Biochemist: The target is the regulatory protein YeiL from Tissierellia, possibly just one domain: MKQIFDKEEIRRCLAESDFESCFSFSIKEDVRLYFADKGDNILKEGEKSDGFLYYMVSGRAKLFCSLSNGKTSLLDFLHKDSFIGELELLSVRKTTMGVKALSPCFLLAMPIEKYRSRLLSDACFLQILCMTLAKKEEKRIHAISSTQGFPLANRLAHFVLFAAIDGSYTELNTDASAYLGVSYRHLTQVLGEFTQYGYLKRVQGGYIITNEQALKLLADELNVE

The starting binder is a nanobody, numbered sequentially: EVQLQESGGGLVQAGGSLRLSCAASGSISSYYGVGWYRQAPGKQREVVAVITNRGRAFYVDSVKGRFTISRDNAKNTVYLQMNSLKPEDTAVYYCNVENKDGLPLAEWGKGTLVTVSS

Structure prediction before any mutation:
Amino acid sequence: MKQIFDKEEIRRCLAESDFESCFSFSIKEDVRLYFADKGDNILKEGEKSDGFLYYMVSGRAKLFCSLSNGKTSLLDFLHKDSFIGELELLSVRKTTMGVKALSPCFLLAMPIEKYRSRLLSDACFLQILCMTLAKKEEKRIHAISSTQGFPLANRLAHFVLFAAIDGSYTELNTDASAYLGVSYRHLTQVLGEFTQYGYLKRVQGGYIITNEQALKLLADELNVE
Amino acid sequence: EVQLQESGGGLVQAGGSLRLSCAASGSISSYYGVGWYRQAPGKQREVVAVITNRGRAFYVDSVKGRFTISRDNAKNTVYLQMNSLKPEDTAVYYCNVENKDGLPLAEWGKGTLVTVSS
Repeated sequence: MKQIFDKEEIRRCLAESDFESCFSFSIKEDVRLYFADKGDNILKEGEKSDGFLYYMVSGRAKLFCSLSNGKTSLLDFLHKDSFIGELELLSVRKTTMGVKALSPCFLLAMPIEKYRSRLLSDACFLQILCMTLAKKEEKRIHAISSTQGFPLANRLAHFVLFAAIDGSYTELNTDASAYLGVSYRHLTQVLGEFTQYGYLKRVQGGYIITNEQALKLLADELNVE
Repeated sequence: EVQLQESGGGLVQAGGSLRLSCAASGSISSYYGVGWYRQAPGKQREVVAVITNRGRAFYVDSVKGRFTISRDNAKNTVYLQMNSLKPEDTAVYYCNVENKDGLPLAEWGKGTLVTVSS
């Protein structure tokens, strides 16, 4: 990850994001801008917190951790307006989970220690943070319920729609199988069925969505409503 | 393995209605769901609607509000009520169960032809 010092770029990124509106006080004096290219580590897993709260202005990233069995677990996707480092701010974790860029990313950052007292007493920020955490909890409840109650095709269709960028699905089968809690062989079998039925088309480096309505219908079966 | 037979197709004018039937040779309650599919000439077979074993119905956008999928477990039969039919609904219609992975069985019936004239 590379720090950008150009004040015009920092101003542009602040103007293009809601980061400043998260706080009832100014962060302009200490705000930083970072660029992460595709494949860069935004946070390396297991390292001590670097003492910054990050906010994604643009791009896509994935959140992951290593399991005790040595396998990697994909935990979430991060996008525009996502926080990174909020658990470390709240003192829930001392070491970071891994965050890796999936596309070019711009990130705004602010120091935690200088502002910790103000952050933890800022009703505006705390409301936004609580809402962020509540949305993450709702997503986790849905994922756990889906794994226990629904066939793989439903869960895979939802994952493909969630992970695709502009109709292109390029997730590694190892990451997808870990996320969905199934074997690599079972995942590739159902991906093959999706291709055979014309839901996906195999291309160099992944798949393109060729029948979004079929995938959406399968994914909608997961909704509790 | 259950066998499914489609019926109820025919020729109908635009704005008309048809009711398709999907009769099963055995219990359909052990399957996750039953879907209706259609294949227009020169196109791939596409899903139209699914009804789950709990009775929840799902539809593609092109048929929402016009088509209704329903099931009668006592008769092992699934229906597709098609109202306000349009020429673009012209296709061979198939039904199939969803297996343990949520996918249709590999074997398909002969289907039932629906032709909607303008």

Structural biologist: Every structure and every mutation's effect here is computed, not measured.

Biochemist: Should the binder with E to A at position 98 and D to N at 101, both in CDR3, bind worse than the starting baseline?

Structural biologist: Yes, it is predicted worse. A98 removes a charge near the target's like-charged E221, but D101 hydrogen-bonds to the target's H186 and the backbone of A153. The mutant has no reliable pose, so neither mutation can be singled out.

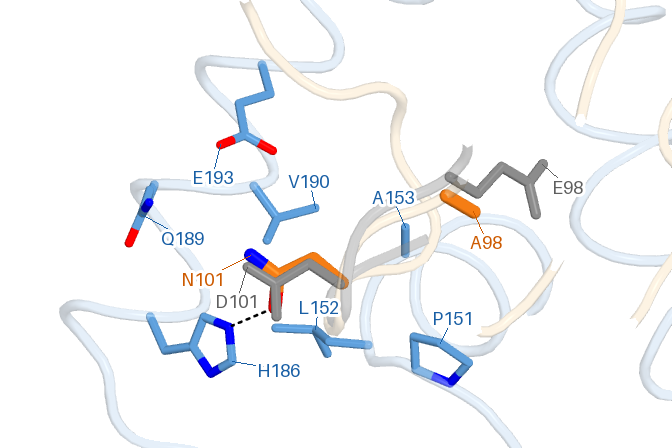
D to N at 101 and E to A at 98 (old side chains gray, new orange), with target residues including A153, H186 and V190 in blue. The close-ups each come from a single predicted structure, whose polar contacts are dashed; the text follows the consensus of the predictions, so the two can differ.

Biochemist: Is K to F at position 100 with D to I at 101 predicted to be better?

Structural biologist: No, predicted worse, with no dependable placement. K100 only grazes the target's P151. Isoleucine cannot reproduce D101's side-chain hydrogen bond, which may matter more.

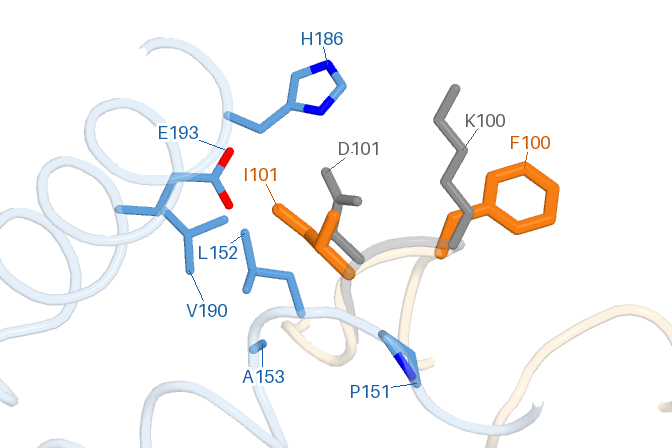
D to I at 101 and K to F at 100, with target P151, A153 and H186.

Biochemist: Is binding lost with Y to F at position 32 and P to V at 104?

Structural biologist: Yes, predicted binding declines. In the baseline, Y32 in CDR1 rests on the target's P151, while P104 lies against and hydrogen-bonds to its Y197. The mutant's pose is uncertain, though losing proline might loosen CDR3.

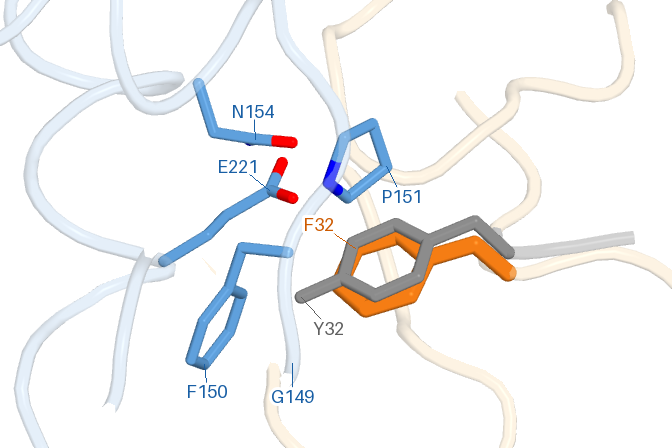
Y to F at 32, overlaid on the baseline pose, with target P151 and E221.

Biochemist: Should F to N at position 58 with A to K at 106 bind worse?

Structural biologist: No, it is predicted about the same. In CDR2, N58 only brushes the target's L217, D220 and E221, which F58 covers. K106 gains a salt bridge to the target's E193, possibly compensating.

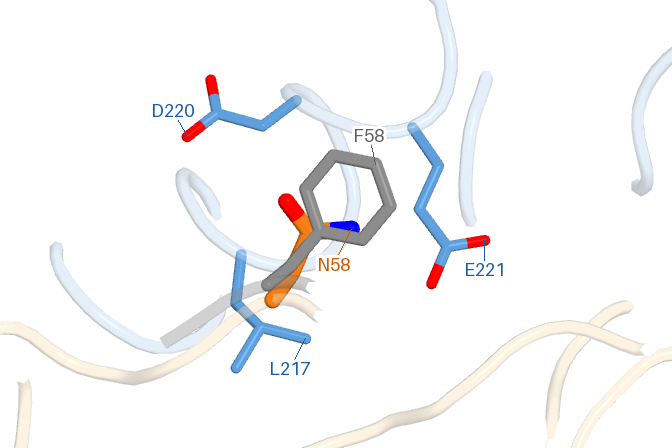
F to N at 58, with target L217, D220 and E221.

Biochemist: Is F to I at position 58 with E to R at 98 expected to be better?

Structural biologist: No, predicted worse. Arginine might seem suited to the target's acidic E221, but F58's aromatic packing goes too, and no trustworthy pose emerges to separate the effects.

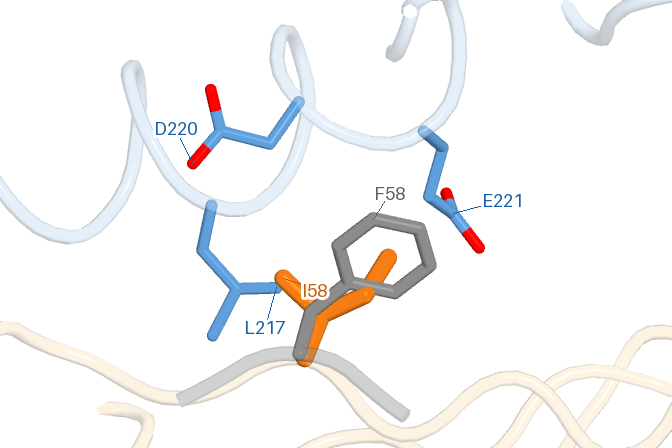
F to I at 58, with target L217, D220 and E221.

Biochemist: Is binding lost with F to Y at position 58 and L to P at 105?

Structural biologist: Yes, it declines in the prediction, and the pose is unresolved. Tyrosine keeps the ring, and L105 hardly reaches the target's Y197, so contacts explain little. Proline may distort CDR3.

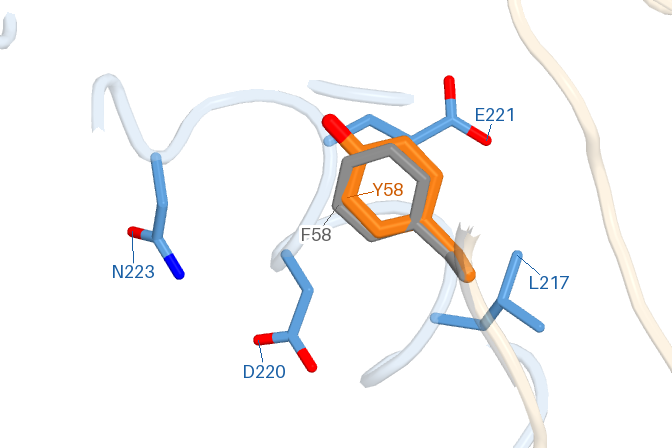
F to Y at 58, overlaid on the baseline pose, with target L217, D220 and E221.

Biochemist: Should T to N at position 52 with F to N at 58 bind worse?

Structural biologist: No, it is predicted to bind far better and becomes the baseline. T52 only skims the target's E221, whereas N52, N58 and Y32 now hydrogen-bond to it. N58 still packs against the target's L217 and D220, the binder's R56 gains a bond to D220's backbone, and E98 no longer crowds E221. Amides suit a carboxylate, and since N58 brings no gain alongside K106, I infer that N52 or the pairing matters.

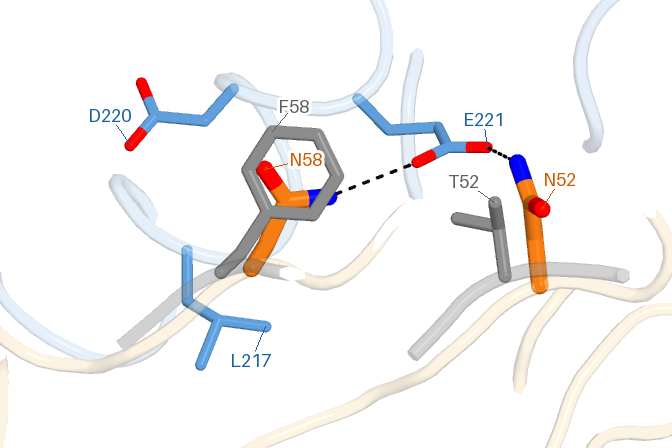
F to N at 58 and T to N at 52, with target L217, D220 and E221.

Biochemist: Is A to T at position 57 with K to S at 100 predicted to be better?

Structural biologist: No, predicted far worse. Position 57 stays off the target, and 100 still just grazes P151. Yet N58's bond and Y32's packing with the target's E221 vanish, so branched threonine may be shifting CDR2.

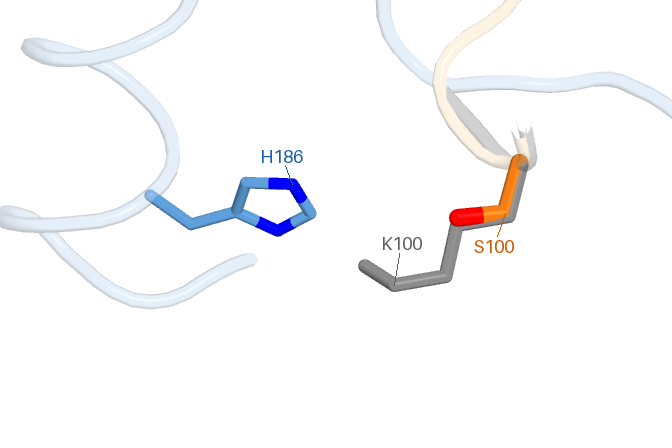
K to S at 100, with target H186.

Biochemist: Is binding lost with R to V at position 56 and Y to T at 59?

Structural biologist: Yes, predicted binding falls sharply. R56 hydrogen-bonds to the target's backbone at D220, E221 and N223, which short, nonpolar valine cannot do. Position 59 remains marginal, but N58 loses its contacts, and new bonds from the binder's S62 to the target's Q213 evidently don't compensate.

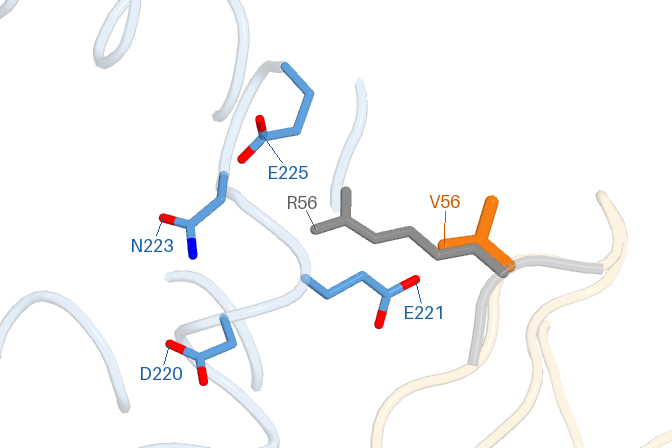
R to V at 56, with target D220, E221 and N223.

Biochemist: Should K to S at position 100 with A to K at 106 bind worse?

Structural biologist: No, it is predicted about the same. S100 skims the target's P151 as lysine does, K106 finds no steady partner, and R56 merely loses packing against the target's N223. That suggests T57 causes the earlier drop.

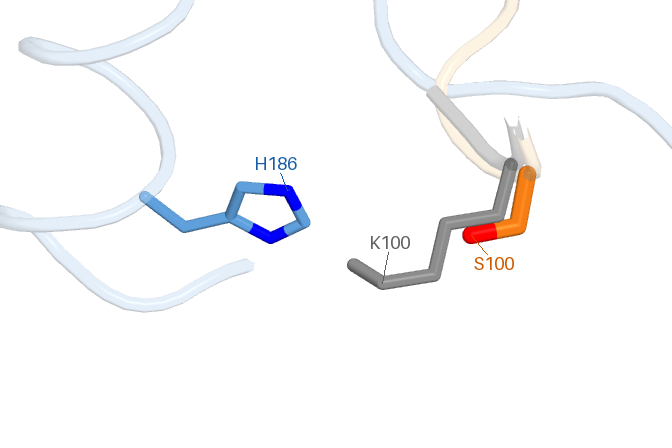
K to S at 100, with target H186.

Biochemist: Is Y to M at position 32 with D to I at 101 expected to be better?

Structural biologist: No, predicted far worse, without a credible pose. These hydrophobic replacements lack the groups that bond Y32 to the target's E221 and D101 to its H186, so either could be responsible.

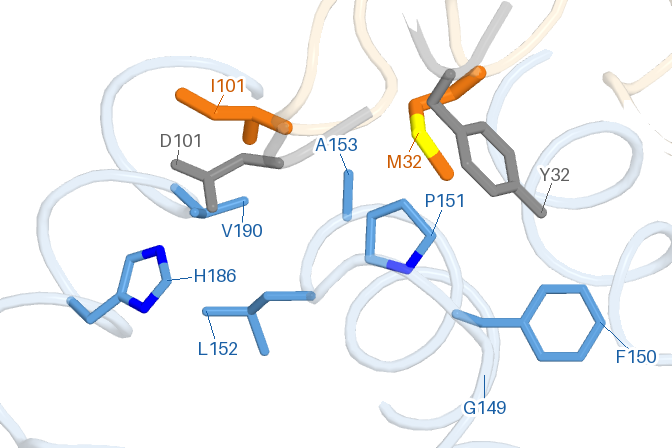
D to I at 101 and Y to M at 32, with target P151, A153 and H186.

Biochemist: Is binding lost with Y to L at position 32 and P to F at 104?

Structural biologist: Yes, the predicted loss is large and the placement uncertain. Leucine has no hydroxyl for the target's E221, and bulky phenylalanine may not fit where P104 meets its Y197.

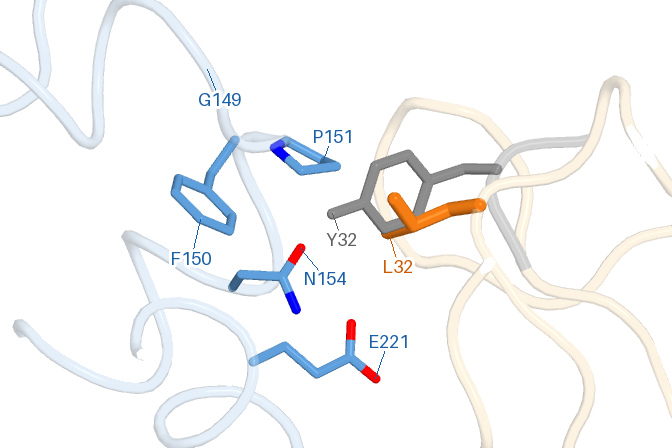
Y to L at 32, with target P151 and E221.

Biochemist: Should S to K at position 30 with A to K at 106 bind worse?

Structural biologist: No, the prediction is about level. Position 30 in CDR1 stays clear of the target, and K106 only brushes its E193. Positive charge without a firm partner seems to add little.

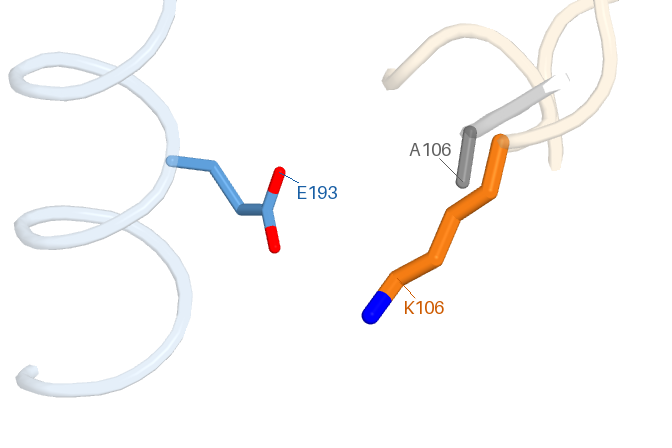
A to K at 106, with target E193.

Biochemist: Is N to A at position 52 with N to F at 58 predicted to be better?

Structural biologist: No, predicted far worse, with no reliable pose. Neither side chain can hydrogen-bond to the target's E221, which supports the importance of the asparagines together.

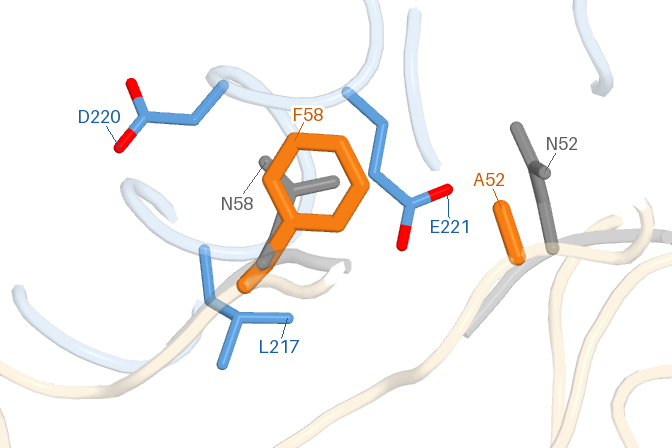
N to F at 58 and N to A at 52, with target L217, D220 and E221.

Biochemist: Is binding lost with N to Y at position 58 and L to M at 103?

Structural biologist: Yes, predicted binding drops steeply. Y58 covers the same patch, but neither it nor Y32 hydrogen-bonds to the target's E221, and the binder's E98 again sits near that like charge. M103 keeps most of leucine's packing, losing the target's V190. The ring may disrupt the polar network, though methionine could contribute.

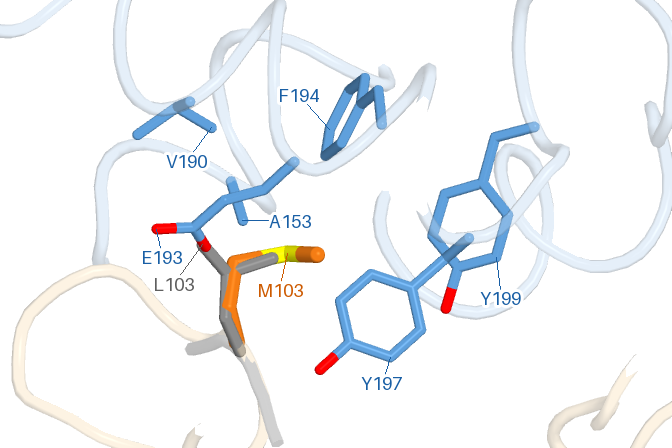
L to M at 103, with target A153, V190, E193, F194 and Y197.

Biochemist: Should Y to F at position 59 with E to L at 98 bind worse?

Structural biologist: No, it is predicted better and becomes the baseline. Position 59 still only grazes the target's L217, and 98 has no steady contact before or after. In the binder's framework, S62 gains hydrogen bonds to the target's Q213 and K64 a salt bridge to its D220, while D61 loses a bond and CDR3 some packing. Removing an acid near E221 may help, but local contacts don't explain the gain.

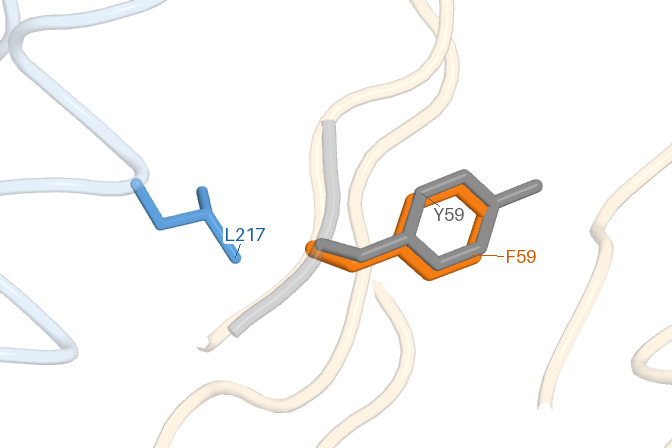
Y to F at 59, with target L217.

Biochemist: Which design is best overall?

Structural biologist: This one, carrying N52, N58, F59 and L98, is predicted to bind far better than the start, with a confidently modelled interface: EVQLQESGGGLVQAGGSLRLSCAASGSISSYYGVGWYRQAPGKQREVVAVINNRGRANFVDSVKGRFTISRDNAKNTVYLQMNSLKPEDTAVYYCNVLNKDGLPLAEWGKGTLVTVSS

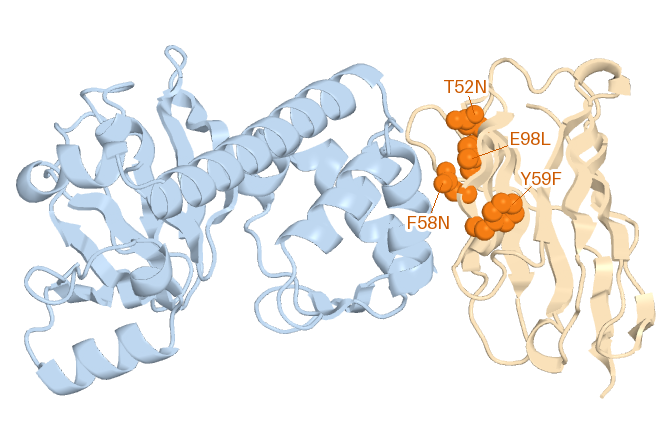
The final complex, target pale blue and binder pale orange, with mutated side chains as orange spheres.

Biochemist: What does this target want from a binder?

Structural biologist: The predictions favor hydrogen-bond donors around its acidic E221: the binder's N52, N58 and Y32, with R56 reaching the adjacent backbone. In CDR3, they favor keeping D101 against the target's H186 and A153, hydrophobic L103 against A153 and V190, and P104 against Y197. The binder's V47, V50 and V60 cover the target's L217, while D61, S62 and K64 supply polar partners for Q213, K216 and D220.

They disfavor hydrophobic replacements for the binder's polar anchors, a ring at 58 once the network forms, and probably threonine at 57. Extra lysines at 30 or 106 bring no evident gain. Because the mutations come in pairs, each single-position preference remains an inference.